# Mutating a minibinder against 3-hydroxypropionyl-CoA dehydratase

This site mixes nonpolar side chains with charged groups and exposed backbone, much of it in loops. The chemical problem is to cover the greasy parts without leaving polar groups cut off from water and unpaired. The target is a short chain enoyl-CoA hydratase, 3-hydroxypropionyl-coenzyme A dehydratase, from Bacteria candidate phyla, and the binder is an 87-residue minibinder. Every structure and outcome here comes from computation, with no measurement behind it.

Target: MAGFETLRLDREGPIARLILNRPAQLNAINRQMLEDLSSACESIEGDPSIKVVTLTAEGRAFCAGADLRTVQELSPDPQKWEAFTRLWHRAFNRIEALPVPVIAGVHGMALAGGLELTLVSDLVIADEEARLGDQHANFGLVAGGGGSQRLPRLIGLRRAKELMLLGHWLTAREALEWGLINRVVPTGQVREKLNELAAQLAGLSGSANRTVKMLANRGLDLPLAGGLELEIRGVTQHMSSADAREGLSAFVEKRKPKFS

Starting binder: MKELEELFEAAIDGDESSAKELIRILSSGNFSDSSDGSIGYVYFLANSVLSSLDLTEEEEKEIIEADDDDEKWLRVIFELARKRKRQ

A model of the two together, with the target as the first chain:
């Protein structure tokens, strides 16, 4: 794959590093970035050696939301606006559905659509100075990139309504306490700590991680009995994998497993 | 939020006290009350301005070179916006 216009996709062994690269524009999401994200996901899906994706950004902000010129150009025409939002959901749904863990590292600001991008990541870390917020209410707008649905499912209905109705910020510490992110790290260390976490996941079984992610994400959309049926089938499939055999052998032999 | 919008426009027009107030708000991130959306709104206004400007490669470089200094970053934005208003 040649380079992308709005992002970089770097590969280092089993780790794919997806990096937002419109830093002068605060990594605001335009049509091209949605297309580049989808194409990056396609490239990741096509490479079975990739076990983990990291998601970071260049510049002073993680992502300031939608590109407001794009919004102004498209929003007067409802059909064009709907098409844009469907493009947005296709791209973000594809990130969420990647068959490997996605870990976001947030520095600076994750605003509006930028917050919504963290919501499609499996794990999120942020430095102590990061700020995360829906923010749409401050502009008379509504979360149209998945925030109205994913945020309440993640942090509970009342906390989600507080962010969405009042336009409040969360500090990284508040985001951790509310369950919006997994870890707060020292300022300036997001990239370093993200690499450590990615290396840990890359050393584990890709088949197991893929199965857990699928079960957690898709099982949550089902009644419990349906989720348990999905679990039976998913685990049974994983148990026939080389990683399952290696894990069991290593345990019995009291050695570290070497997953593929 | 209307007050921040007016400060931003005044700063673009060259009003130094408005520029200093916006810089103070952006640089004060240590104690931002979660109920106070001021920093987020400054970023929203910056996004709005930057999205509208059709930046050249050289102008993008200027912004990126100022990324780690709140004052320089805002002042570059104000200057670029001012330049477009004069056209």
């Amino acid at each position: 794959m040649a380079g992308f216009e709005t992002l970089r996709l770097d590969r280092e062994g089993p780790i794919a590093r997806l990096i937002l690269n419109r830093p002068a524009q605060l990594n605001a999401i335009n049509r091209q970035m949605l297309e580049d994200l989808s194409s990056a996901c396609e490239s990741i899906e096509g490479d079975p050696s990739i076990k983990v994706v990291t998601l970071t950004a260049e510049g002073r902000a993680f992502c300031a939301g939608a590109d407001l010129r794009t919004v102004q150009e498209l929003s007067p025409d409802p059909q064009k606006w709907e098409a844009f939002t469907r493009l947005w959901h296709r791209a973000f749904n594809r990130i969420e559905a990647l068959p490997v863990p996605v870990i976001a590292g947030v520095h600076g600001m994750a605003l509006a659509g930028g917050l919504e991008l963290t919501l499609v990541s499996d794990l999120v870390i942020a430095d102590e100075e990061a700020r995360l917020g829906d923010q749409h209410a401050n502009f008379g707008l509504v979360a149209g990139g998945g925030g109205s649905q994913r945020l309440p499912r993640l942090i509970g209905l009342r906390r989600a309504k507080e962010l969405m109705l009042l336009g409040h910020w969360l500090t990284a510490r508040e985001a951790l306490e509310w369950g919006l992110i997994n870890r707060v790290v020292p300022t300036g260390q997001v990239r370093e700590k993200l690499n450590e976490l990615a290396a840990q996941l890359a050393g584990l079984s890709g088949s197991a991680n893929r199965t857990v992610k699928m079960l957690a994400n898709r099982g949550l959309d089902l009644p419990l009995a349906g989720g348990l049926e999905l679990e039976i089938r998913g685990v049974t499939q994983h148990m026939s994998s080389a990683d399952a055999r290696e894990g069991l052998s290593a345990f019995v032999e009291k050695r570290k497993p070497k997953f593929s | 939020m209307k007050e921040l919008e007016e400060l931003f426009e005044a700063a673009i027009d060259g009003d130094e006290s408005s520029a200093k107030e916006l810089i103070r708000i952006l640089s004060s991130g240590n104690f931002s009350d979660s109920s106070d959306g001021s920093i987020g709104y400054v970023y929203f206004l910056a996004n709005s301005v930057l999205s509208s400007l059709d930046l050249t490669e050289e102008e993008e470089k200027e912004i990126i070179e100022a990324d780690d200094d709140d004052e320089k970053w805002l002042r570059v934005i104000f200057e670029l916006a001012r330049k477009r208003k004069r056209q």

Each trial mutates the working design, the best so far, and is compared with it.

## Trial 1: F44Y

Binder F44, in helix 3, rests against target L68 and F139. With tyrosine there, predicted binding is about the same. The ring keeps both partners, and the added hydroxyl seems to bring neither benefit nor cost. F44 stays.

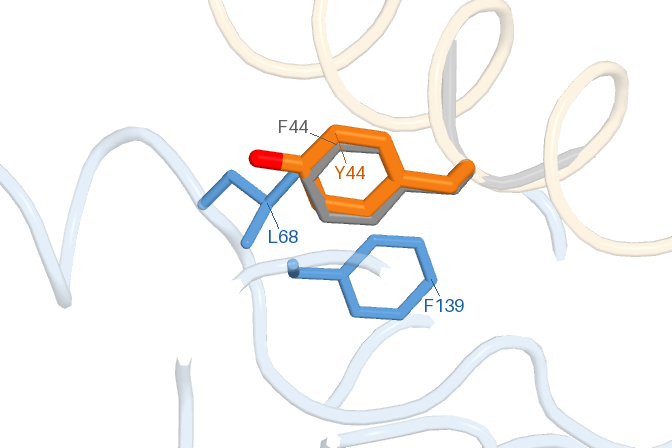
F44Y beside target L68 and F139, with the old side chain gray, the new one orange and target residues blue. Throughout, dashed lines are the polar contacts of just the one model drawn; some don't hold up in repeat predictions, and the text doesn't count them.

## Trial 2: I64Y

Binder I64, in helix 4, lies against target P23 and A24. Tyrosine is predicted to destabilize the complex. It keeps P23, trades A24 for G59 and hydrogen bonds to target E58. Elsewhere, binder I39 leaves target M109 and binder Y41 leaves target N138. The larger ring may shift the binder at a cost the new bond cannot repay, and I64 is retained.

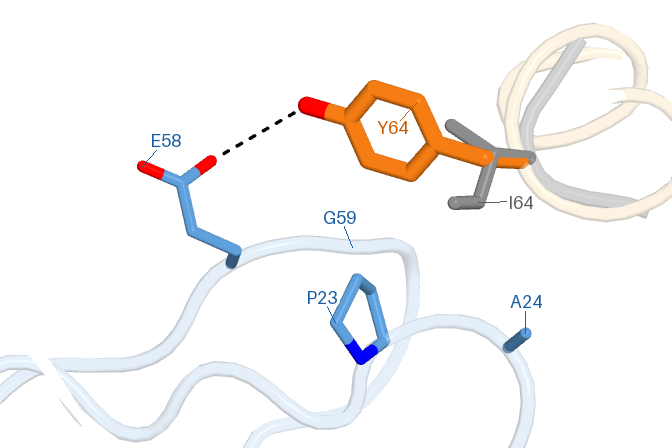
I64Y with target P23, A24, E58 and G59.

## Trial 3: N47E

From helix 3, binder N47 hydrogen bonds to the backbone of target A64 and A66 and touches A64 and L68. Glutamate leaves predicted binding roughly unchanged. It lies against target L26 and A28, close to the like charge of target D67, while binder I39 and L50 lose their contacts. These changes look unfavorable and do not explain the even result. N47 stays.

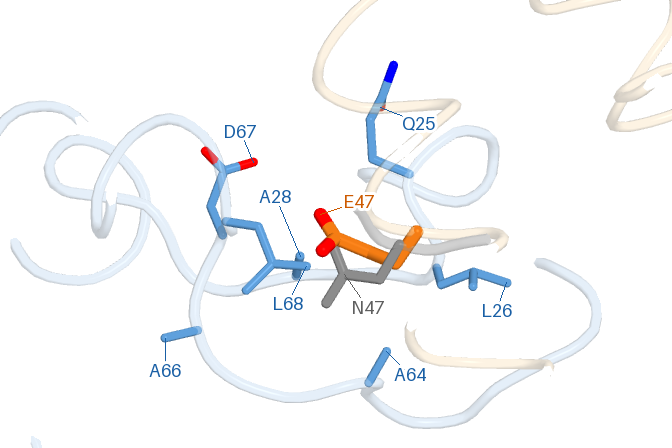
N47E among target L26, A28, A64, A66, D67 and L68.

## Trial 4: W73D

Binder W73, in helix 5, covers target L26 and R60. With aspartate, predicted binding is much weaker, and the binder can no longer be placed reliably. A small carboxylate probably cannot replace the broad indole surface, even near an arginine, and the binder's own fold may also suffer. W73 is kept.

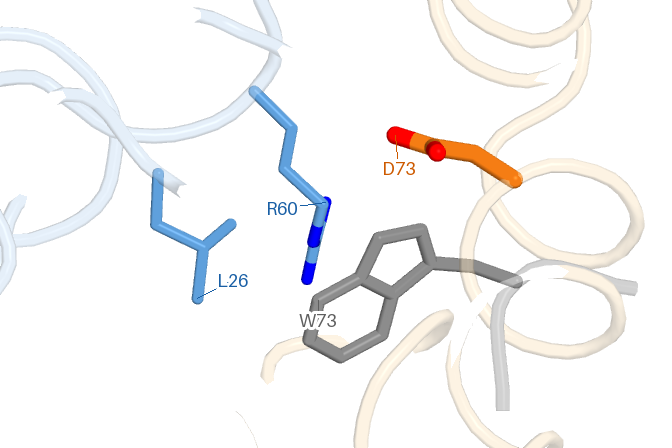
W73D with target L26 and R60.

## Trial 5: S34G

Binder S34, in a loop, shares a backbone-to-backbone hydrogen bond with target W169. Glycine has little effect on predicted binding. It makes no persistent contact with the target, suggesting that this bond contributes little. The working design keeps serine.

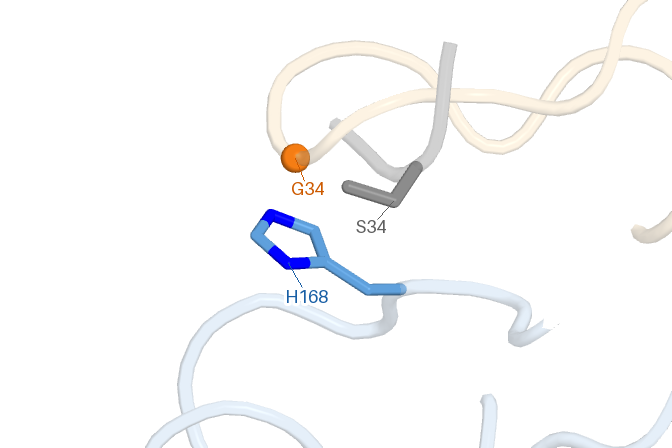
S34G near target H168, with the old binder superimposed on the new pose.

## Trial 6: I39F

Binder I39, in helix 3, touches target M109. The mutation to phenylalanine is predicted to leave the complex about as stable. The ring reaches target R131 and W169 as well as M109, but binder N47 loses its bond to target A64, and binder I64 slips off target A24. Gains and losses may cancel, and I39 remains.

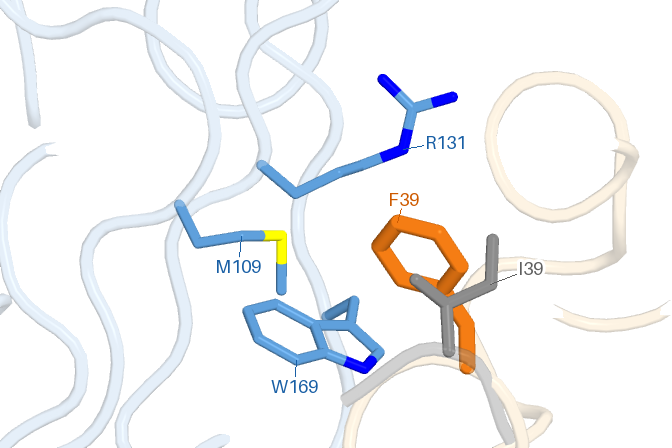
I39F with target M109, R131 and W169.

## Trial 7: E60Q

Binder E60, in helix 4, sits against target A24. Predicted binding is essentially level with glutamine. The similarly sized amide keeps that contact, so the charge appears unimportant here. The mutation is not carried forward.

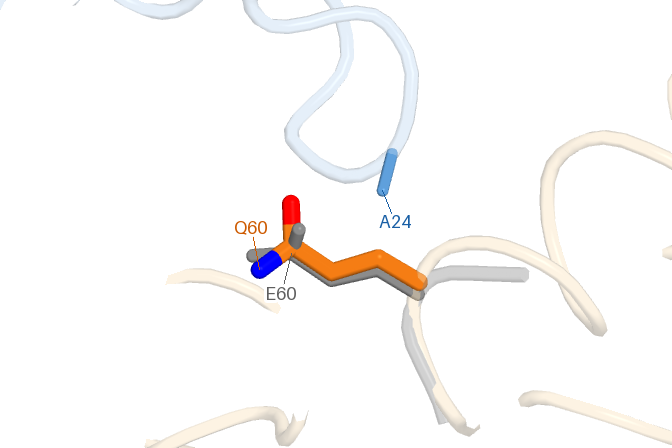
E60Q beside target A24.

## Trial 8: L50Q

Binder L50, in helix 3, meets target L26. Glutamine is predicted to destabilize the complex severely, and the binder's placement becomes too uncertain to assign contacts. A likely reason is that a polar amide interrupts the nonpolar cluster that binder Y43, L50 and W73 form around target L26. Leucine stays.

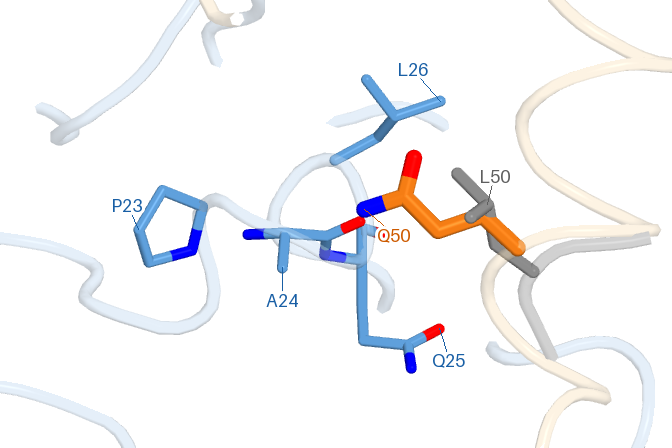
L50Q near target P23, A24, Q25 and L26, with the variant superimposed on the earlier design's pose.

## Trial 9: S51F

Binder S51, in helix 3, touches target L68 and hydrogen bonds to its backbone. Phenylalanine makes predicted binding far weaker. The ring contacts target A28 and L68 but cannot form that bond. Binder I39 and Y41 also lose target M109 and N138, respectively, and binder N47 loses its bond to target A64. The position seems too tight for a ring, and may need a hydroxyl. The mutation is dropped.

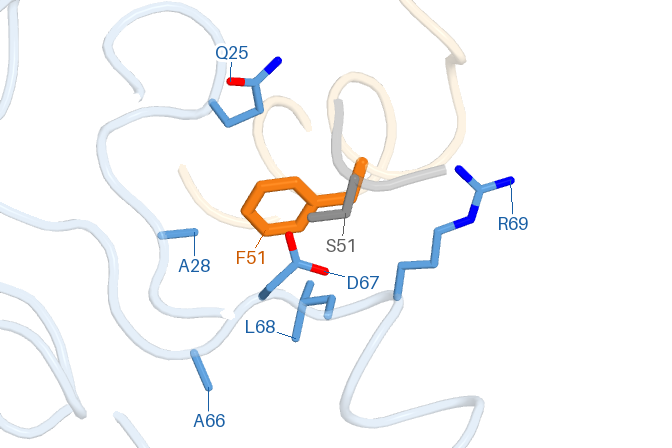
S51F among target Q25, A28, A66, D67, L68 and R69.

## Trial 10: L55F

Binder L55, in a loop, only grazes target A24 and Q25. With phenylalanine, predicted binding is weaker. The ring merely brushes Q25, while binder N47 loses its bond to target A64 and binder I64 parts from target A24. Those losses also accompanied the neutral I39F, so contacts alone do not explain the decline. L55 is retained.

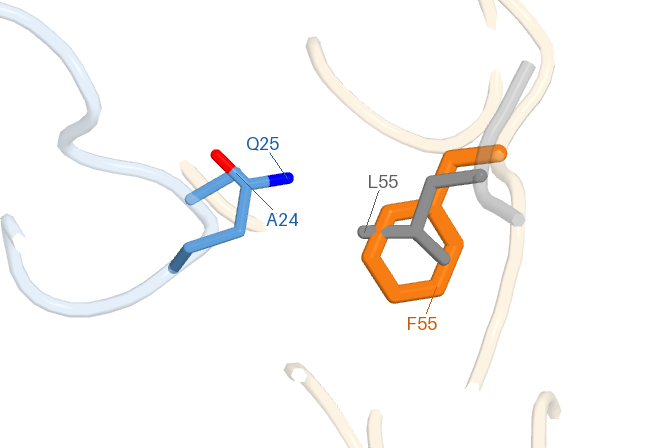
L55F beside target A24 and Q25.

## Trial 11: Y43E

Binder Y43, in helix 3, lies across target L26, M109 and L111 and hydrogen bonds to target R60. Glutamate is predicted to destabilize the complex. It forms a salt bridge with R60 and keeps M109, but gives up both leucines. Binder N47 gains target L26 and loses its bond to A64, while binder I39 and Y41 lose contacts too. An ion pair apparently cannot make up for the ring's nonpolar coverage. Y43 stays.

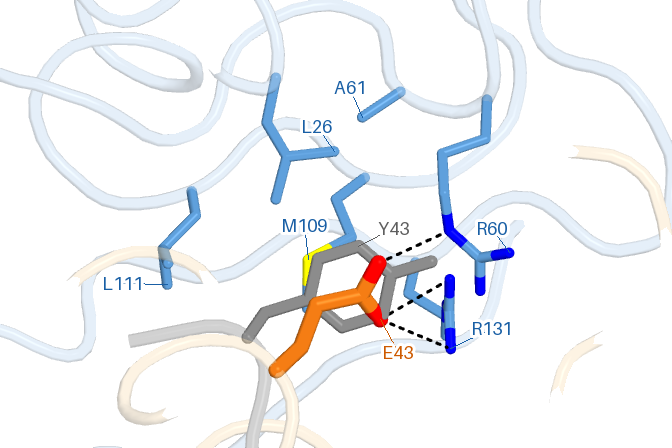
Y43E with target L26, R60, M109 and L111.

## Trial 12: S51T

Binder S51, still touching target L68 and bonded to its backbone, now becomes threonine. Predicted binding is stronger. T51 fits against target Q25 and D67 and hydrogen bonds to the backbone of target R69. Binder S48 gains contact with target L68, and binder D67 adds a bond to the backbone of target R60, although binder I39 leaves M109. Unlike phenylalanine, threonine keeps a hydroxyl and adds only a methyl, which probably fills space without crowding. S51T enters the working design.

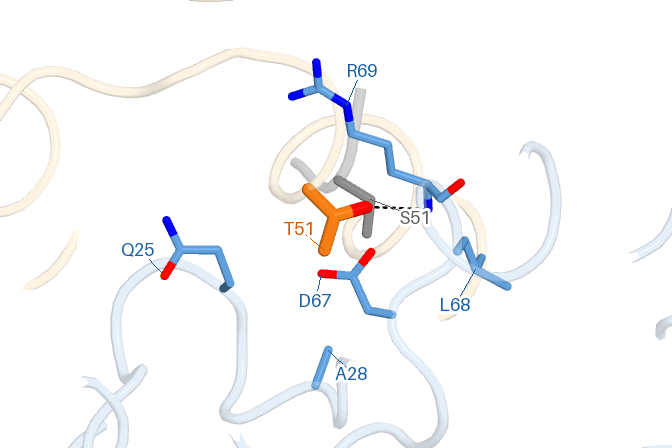
S51T among target Q25, A28, D67, L68 and R69.

## Trial 13: S48E

In the updated working design, binder S48 in helix 3 touches target L68. Glutamate weakens predicted binding. It still meets L68, but binder T51 loses its bond to the backbone of target R69. A carboxylate is plausibly a poor neighbor for leucine and may disturb the local fit. The working design is unchanged.

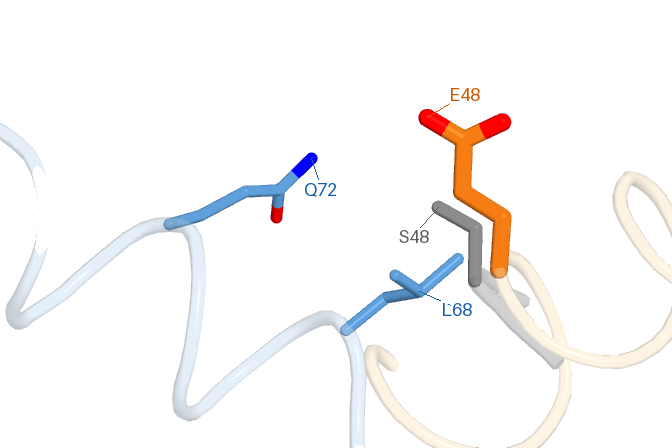
S48E with target L68 and Q72.

## Trial 14: S48L

The same serine, against target L68, is changed to leucine. This mutation is predicted to stabilize the complex. L48 contacts both L68 and target Q72. Since glutamate is also larger than serine, the benefit probably comes from nonpolar surface rather than size alone. S48L is carried forward.

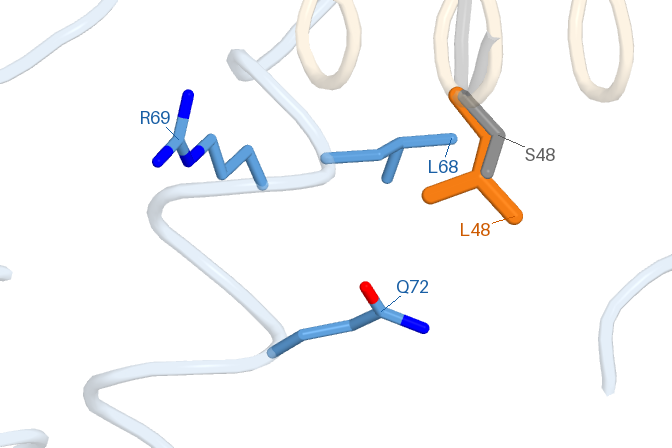
S48L with target L68, R69 and Q72.

## The resulting design

The best design overall carries S51T and S48L. Its predicted binding is much stronger than that of the starting binder, and its interface is modelled with confidence.

Final binder: MKELEELFEAAIDGDESSAKELIRILSSGNFSDSSDGSIGYVYFLANLVLTSLDLTEEEEKEIIEADDDDEKWLRVIFELARKRKRQ

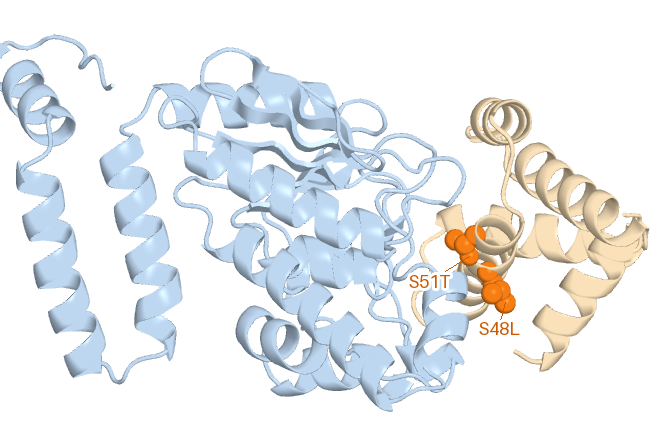
The whole final complex, with the target pale blue, the binder pale orange and side chains that differ from the start as orange spheres.

## What this target wants from a binder

The predictions favor nonpolar cover over two patches. Around target L26, binder Y43, L50 and W73 carry the interface, with aromatic rings at 43 and 73 that also reach target R60. Around target L68, they favor leucine at binder position 48, beside phenylalanine or tyrosine at 44. Binder position 51 does best with a small hydroxyl-bearing side chain that can bond to the target backbone, and threonine is the best of those tried.

Binder positions 34, 39, 47 and 60 tolerate the mutations tried without a predicted gain. The modelled salt bridges from binder D54 to target R69 and from binder D70 to target R60 are untested.

The predictions argue against carboxylates at binder positions 43, 48 and 73, a polar amide at 50, and aromatic bulk at 51, 55 and 64. A new hydrogen bond or salt bridge is not enough when it comes at the expense of the surrounding fit.